Changing an antibody Fv against a MarR family regulator

The target was a MarR family transcriptional regulator from Bacillaceae.

Target sequence: MSYEEYRVFLKLLGKLDFENYIRVTQTEIAKELGMKQPSVARAIKGLLEQDIIRKGPKVGNSNTYRLNPMIGHKGQGINKTKKEYEHLKRIK

Starting Fv, with each chain numbered sequentially: VH: EVQLVESGGGLVQPGGSLRLSCAASGYSIRDRSIHWVRQAPGKGLEWVGMILLSLGIIRFNPNFKDRFTISADTSKNTAYLQMNSLRAEDTAVYYCATIDSDASYFYYWGQGTLVTVSS VL: DIQMTQSPSSLSASVGDRVTITCKSSQSITTSKYGFNFLAWYQQKPGKAPKLLIYWADELASGVPSRFSGSGSGTDFTLTISSLQPEDFATYYCQQDYSGLITFGQGTKVEIK

Co-folded model of the target and the binder:
Amino acid sequence: MSYEEYRVFLKLLGKLDFENYIRVTQTEIAKELGMKQPSVARAIKGLLEQDIIRKGPKVGNSNTYRLNPMIGHKGQGINKTKKEYEHLKRIK
Amino acid sequence: EVQLVESGGGLVQPGGSLRLSCAASGYSIRDRSIHWVRQAPGKGLEWVGMILLSLGIIRFNPNFKDRFTISADTSKNTAYLQMNSLRAEDTAVYYCATIDSDASYFYYWGQGTLVTVSS
Amino acid sequence: DIQMTQSPSSLSASVGDRVTITCKSSQSITTSKYGFNFLAWYQQKPGKAPKLLIYWADELASGVPSRFSGSGSGTDFTLTISSLQPEDFATYYCQQDYSGLITFGQGTKVEIK
């Protein structure tokens, strides 16, 4: 997992709802991380291909994503999931 | 273009061990999860477990956790299912499978390899 | 874990018939916020690996003929073949991925006659 994928992944973890869904635009992520939109798009594509996140249905014009349930879970599990991955300063 | 090929099946005695291989081509196993699914003769599908190398994650169906392990060798682009303490009920065709990023469900499957556990 | 129960276990039908297969989960596999269904359908022919037909309960996978359709929510899901073709004689499986433990239905065998 690349550094940009890791940054985007941690940002998405912070946006999980109770059911592990994320409703967000790539423009929002780019602004919040100080990344260019093409870099965010590539990172999201990589996370999808790696089965780290999964595509969900659109809500209005917004894409949704789901955390792969095998990686982590909502609620109390979200804090443990974040801590589990934050100490990995670089994913090999 | 994505292909998965299982190998290493065969006849084994109860209590024995066997290692299955899932050779991937058309993509790197660093970039996708690999799942193992089995099917006993005349029976349905049963998920065994998975490996996700990019996060170092391995997950198992609880029925197999203590007897089976999953590993990978990125230099050979191959995942492994190590099966120990085999029983007659482990007789099955073993498939490896991976997801399609658009659907996030098992679109790509290997042909399967038969494991027979018999005296 | 979430148990998936299919019915019927087998059926016989003629080419051109409308075929309906049901799948019932032991608990809801539908998200409350968006109504998203964590259910897929697979077709398997003898000696072959399963083939993905439908995901999210009602979305056709790439290359799947439009005579296949899926519906349902909550705990009750249906696969329909609107006009059975000779190549549709196979076993069909539902699968949930709502939790971190994937489970399949027992299968429904569709036979000619």

The structures and binding effects described here, however reasonable they look, were computed rather than measured.

The first variant carried light-chain T31V in CDR-L1, where threonine rested against target Y21. The change was predicted to be tolerated, and the parent sequence was kept. Valine, similar in shape, held the same contact, so the hydroxyl probably contributed little.

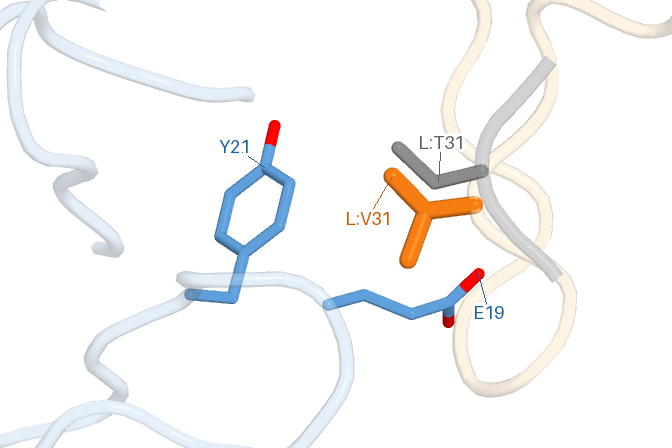
Light-chain T31V near target E19 and Y21, with the old side chain gray, the new one orange and target residues blue. Here and below, any dashes link polar atoms that lie close in one sampled model; the text goes by what most predictions agree on, which may be fewer bonds.

Light-chain G100A altered a CDR-L3 glycine that only grazed target P69 and M70. This was predicted to improve binding and became part of the parent sequence. Alanine settled against both residues, although heavy-chain L52 lost contact with target I71. The added methyl group likely filled a small gap beside these nonpolar side chains.

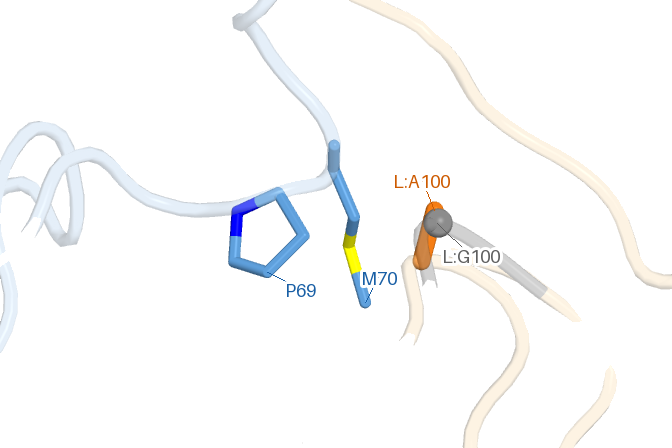
Light-chain G100A beside target P69 and M70.

In the same loop, light-chain D97N replaced an aspartate that formed salt bridges with target R54 and R66, plus a backbone hydrogen bond to R66. The variant was predicted to impair binding and was dropped. Asparagine kept the backbone bond and light-chain Y98 added another, but the salt bridges vanished, as did hydrogen bonds from heavy-chain H35 and S104 to target D51 and K55. Since the two side chains are similar in size, losing the negative charge was the likely cause.

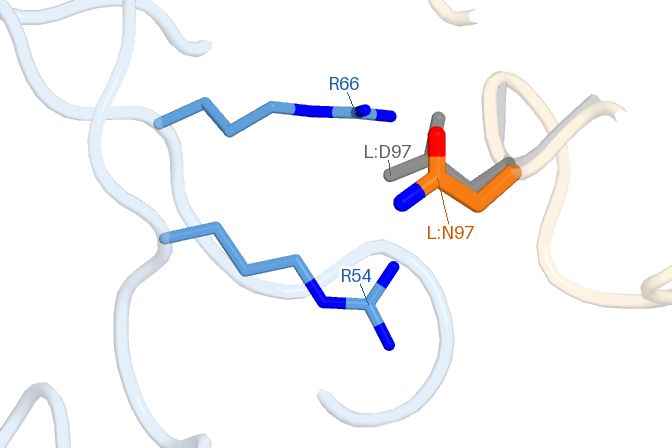
Light-chain D97N with target R54 and R66.

Light-chain F36L removed an aromatic ring in CDR-L1 that lay against target P57, V59 and T64. It was predicted to be damaging and was set aside. Leucine kept P57 and T64 but exchanged V59 for Y21, which light-chain Y34 also touched. Leucine may have fitted this surface less well, though the contacts gave no clear reason.

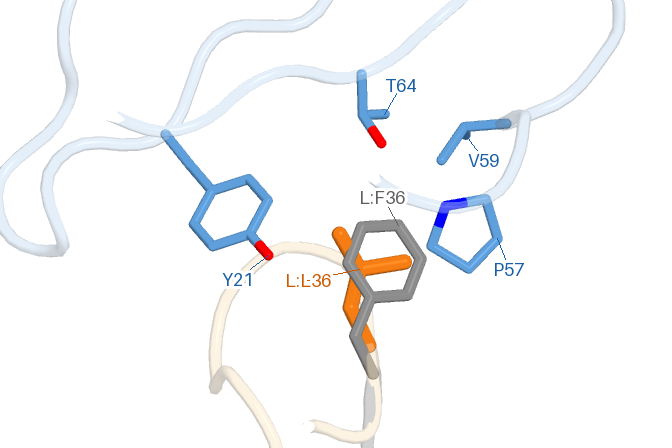
Light-chain F36L among target Y21, P57, V59 and T64.

Light-chain F36V put a smaller residue in place of the same phenylalanine. Predicted binding stayed about level, and the parent sequence kept F36. Valine touched only target Y21 and P57; light-chain Y34 again reached Y21, and light-chain K33 lost a backbone hydrogen bond to target E19. The ring thus seemed dispensable, and the contacts did not explain why valine fared better than leucine.

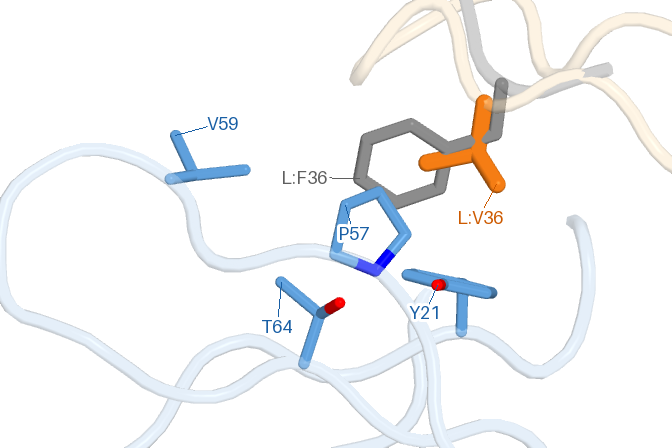
Light-chain F36V among target Y21, P57, V59 and T64.

Light-chain D97Y returned to the aspartate paired with target R54 and R66. This change was predicted to be severely damaging and was discarded. The variant could not be placed reliably on the target, so its contacts were unknown. Tyrosine, like asparagine, lacks the charge, and its bulk may also have crowded the arginines.

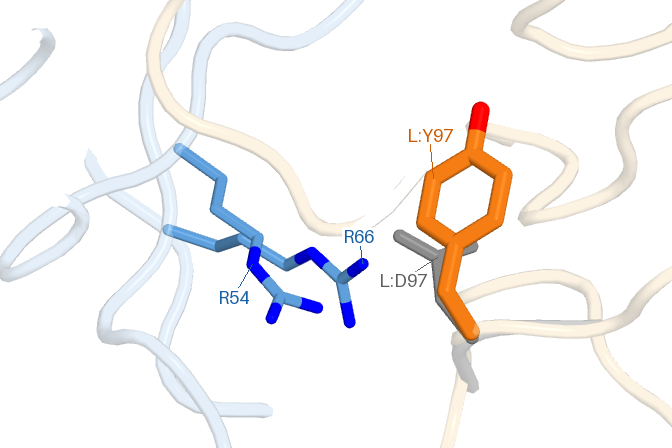
Light-chain D97Y, overlaid on the parent sequence's pose, with target R54 and R66.

Heavy-chain D31R reversed the charge of a CDR-H1 residue that, in the parent sequence, only brushed target E49 and Q50. The reversal was predicted to be advantageous and was carried forward. Arginine formed a salt bridge with target E5, and both rested against and hydrogen-bonded to Q50. Heavy-chain L52 traded target Q50 for D51 and I71, while heavy-chain R32 left E49. A long, positive side chain probably suited this acidic area better than a short, negative one.

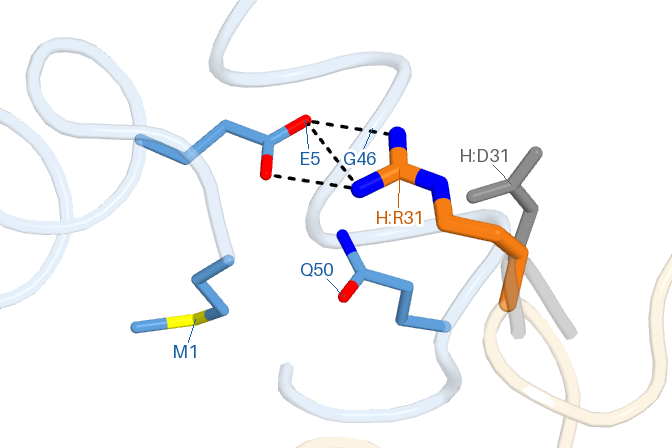
Heavy-chain D31R with target M1, E5, G46 and Q50.

Nearby in CDR-H1, heavy-chain S33R replaced a serine that sat against target D51 and hydrogen-bonded to it. The variant was predicted to impair binding greatly and was not kept. Arginine made a salt bridge with D51 but came close to the positive target R54. Heavy-chain L52 also lost target D51 and I71, and heavy-chain S54 no longer lay against Q50. Repulsion and crowding likely outweighed the new charge pair.

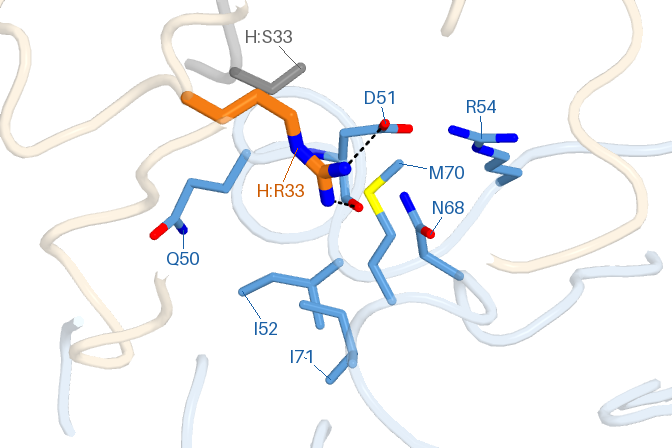
Heavy-chain S33R amid target Q50, D51, I52, R54, N68, M70 and I71.

Heavy-chain S101T added a methyl group to a CDR-H3 serine touching target L48 and E49. It was predicted to be neutral, leaving the parent sequence unchanged. Threonine kept both contacts, and heavy-chain L55 picked up target T81. There appeared to be room for the methyl but little to gain from it.

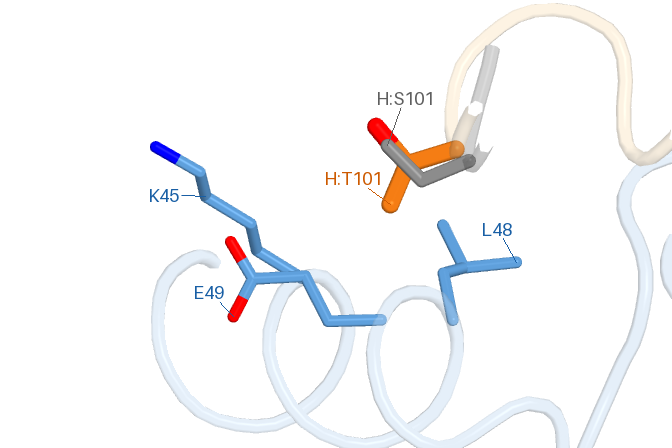
Heavy-chain S101T near target K45, L48 and E49.

In CDR-L2, light-chain E59Y replaced a glutamate with no consistent target contact. The change was predicted to be tolerated but was not adopted. Tyrosine reached target P57. Aromatic rings often pair well with proline, but this contact may have been too peripheral to matter.

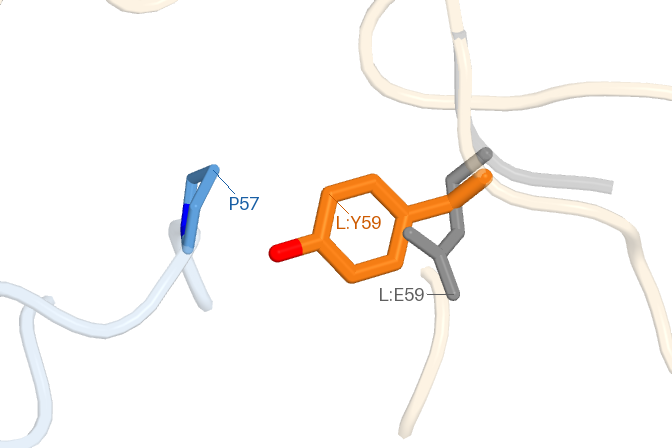
Light-chain E59Y beside target P57.

Light-chain S99T enlarged a CDR-L3 serine that made only glancing contact with target P69. Predicted binding was essentially unchanged, and serine stayed. Threonine was just as loosely engaged with P69, which probably explained the lack of effect.

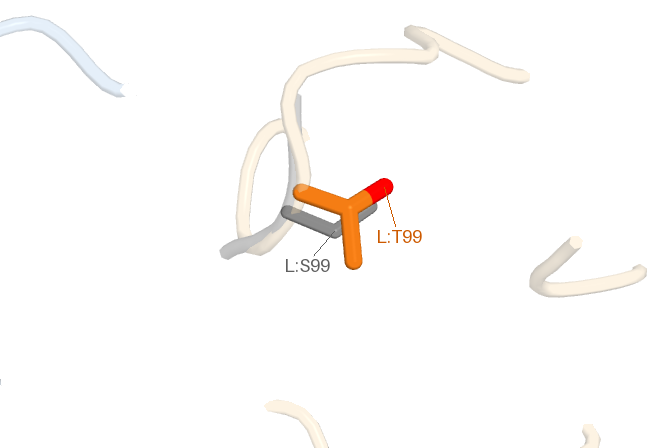
Light-chain S99T, with no target residue near enough to draw.

Heavy-chain A103T changed a CDR-H3 alanine that had no lasting contact with the target. It was predicted to improve binding and joined the parent sequence. Threonine merely skimmed target K55, too little to account for the gain. An effect on loop shape was possible but not shown.

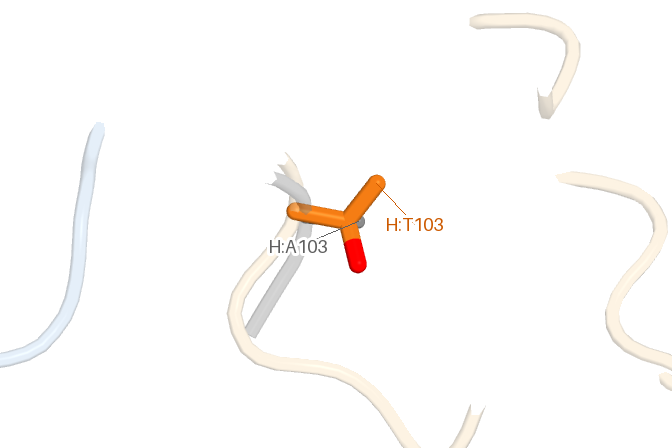
Heavy-chain A103T, with no target residue near enough to draw.

Light-chain F36M revisited the phenylalanine lying against target P57, V59 and T64. Methionine was predicted to be tolerated, and the parent sequence stood. It touched target Y21, P57 and T64, just as leucine had, so the contacts alone could not separate their outcomes. Its flexibility may have eased the fit.

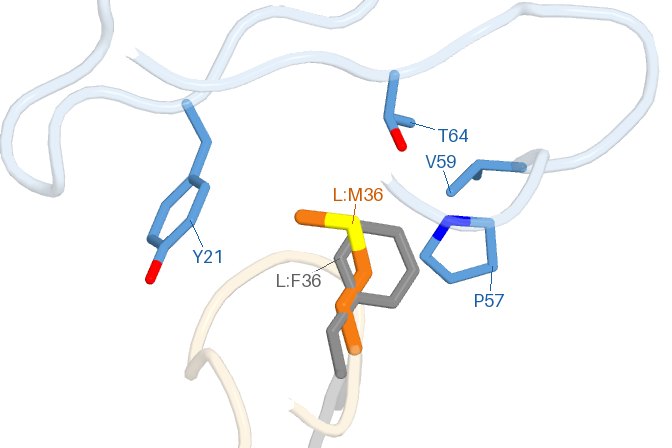
Light-chain F36M among target Y21, P57, V59 and T64.

Heavy-chain L52K put a charge in CDR-H2, where leucine nestled against target D51, I52 and I71. The variant was predicted to be highly damaging and was rejected. Lysine formed a salt bridge with D51 and hydrogen bonds to the Q50 and D51 backbone, but left both isoleucines. Heavy-chain S33 and H35 lost their hydrogen bonds to D51. Contacts gained elsewhere, heavy-chain D102 with target K55 and light-chain Y34 with Y21, did not compensate. Lysine probably disrupted an existing polar network while giving up useful hydrophobic contact.

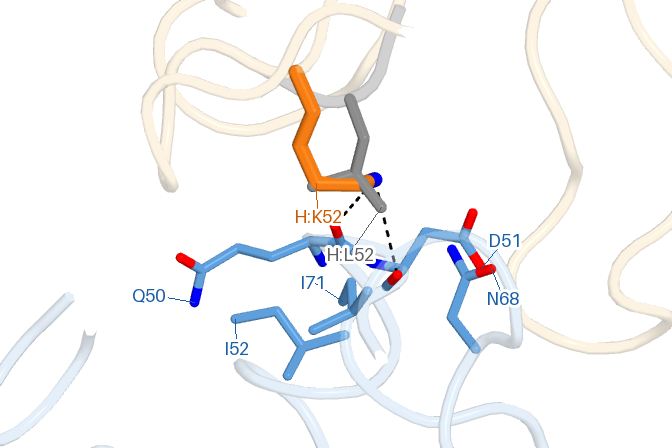
Heavy-chain L52K with target Q50, D51, I52, N68 and I71.

Light-chain T31S trimmed the threonine resting against target Y21. This was predicted to be neutral and was not retained. Serine still touched Y21, as did light-chain Y34. Together with the valine result, this suggested that neither the methyl nor the hydroxyl was essential.

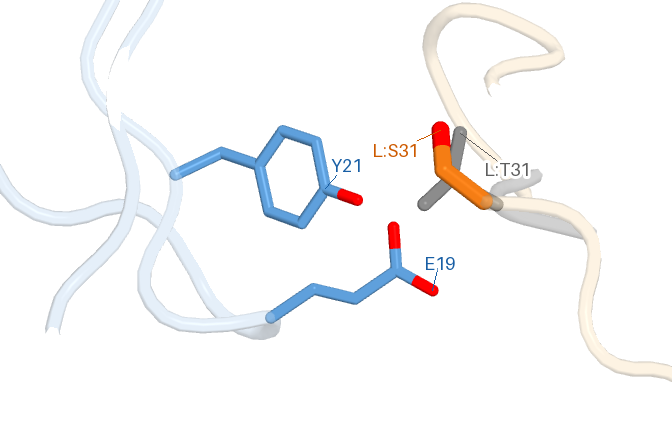
Light-chain T31S near target E19 and Y21.

Next door, light-chain S32N replaced a serine that hydrogen-bonded to target E19 through both backbone and side chain. The change was predicted to be tolerated, and the parent sequence stayed as it was. Asparagine preserved both bonds and lay more closely against E19, so either small polar residue seemed adequate.

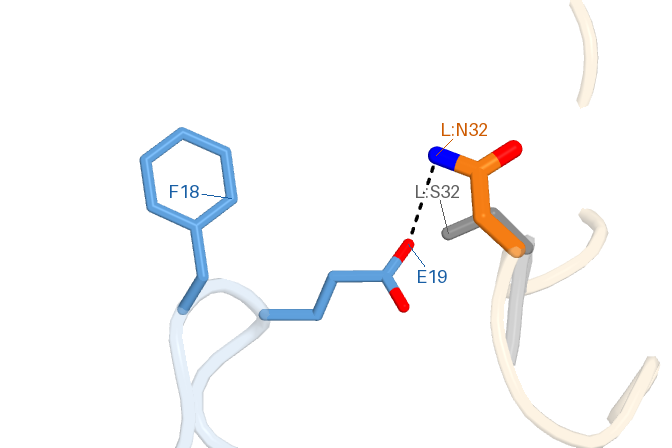
Light-chain S32N beside target F18 and E19.

Light-chain W56M removed a CDR-L2 tryptophan that covered target K55, G56 and P57. Little change in binding was predicted, and tryptophan was kept. Methionine held G56 and P57 but not K55, which gained a backbone hydrogen bond from heavy-chain D102. Light-chain F36 shifted from target V59 to G56, light-chain Y34 reached Y21, and light-chain S32 lost its backbone bond to E19. These gains and losses may have roughly cancelled.

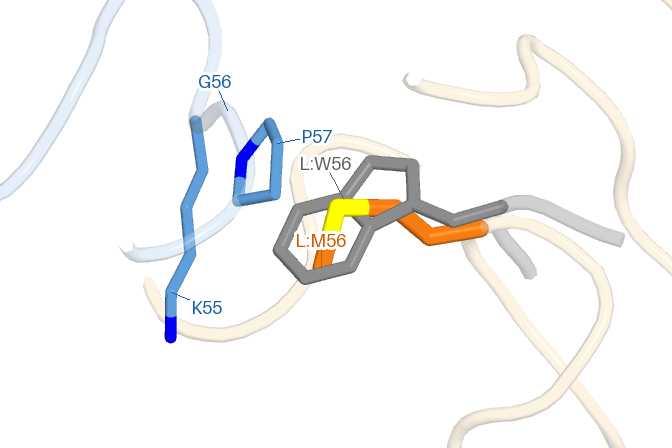
Light-chain W56M with target K55, G56 and P57.

The best design combined light-chain G100A with heavy-chain D31R and A103T. It was predicted to bind far better than the starting Fv, with moderate confidence in the modelled interface.

Its sequence: VH: EVQLVESGGGLVQPGGSLRLSCAASGYSIRRRSIHWVRQAPGKGLEWVGMILLSLGIIRFNPNFKDRFTISADTSKNTAYLQMNSLRAEDTAVYYCATIDSDTSYFYYWGQGTLVTVSS VL: DIQMTQSPSSLSASVGDRVTITCKSSQSITTSKYGFNFLAWYQQKPGKAPKLLIYWADELASGVPSRFSGSGSGTDFTLTISSLQPEDFATYYCQQDYSALITFGQGTKVEIK

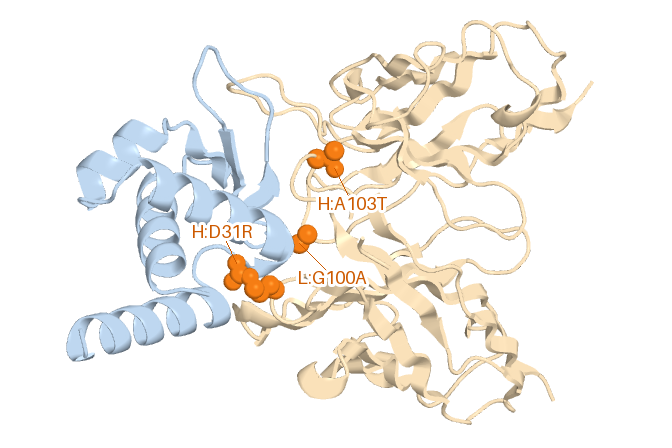
The final complex, with the target pale blue, the binder pale orange and side chains that differ from the start as orange spheres.

Against this target, the predictions favored matching charge to each patch: aspartate at light-chain 97 for target R54 and R66, and arginine at heavy-chain 31 for E5 and Q50. Around target D51 they favored small, polar heavy-chain S33, which hydrogen-bonded to it alongside H35, and hydrophobic heavy-chain L52, which also covered I52 and I71. Target M70 was surrounded by largely nonpolar contacts from heavy-chain W47 and M50 and light-chain I102, with alanine preferred to glycine at light-chain 100. Threonine was favored at heavy-chain 103 for unclear reasons.

The light-chain contacts with target E19, Y21 and P57 were more forgiving, accepting several small residues at 31, serine or asparagine at 32, and nonpolar alternatives at 36 and 56, though not leucine at 36. Above all, the predictions argued against removing the charge at light-chain 97 or placing long, positive side chains at heavy-chain 33 and 52, even when these offered a salt bridge to target D51.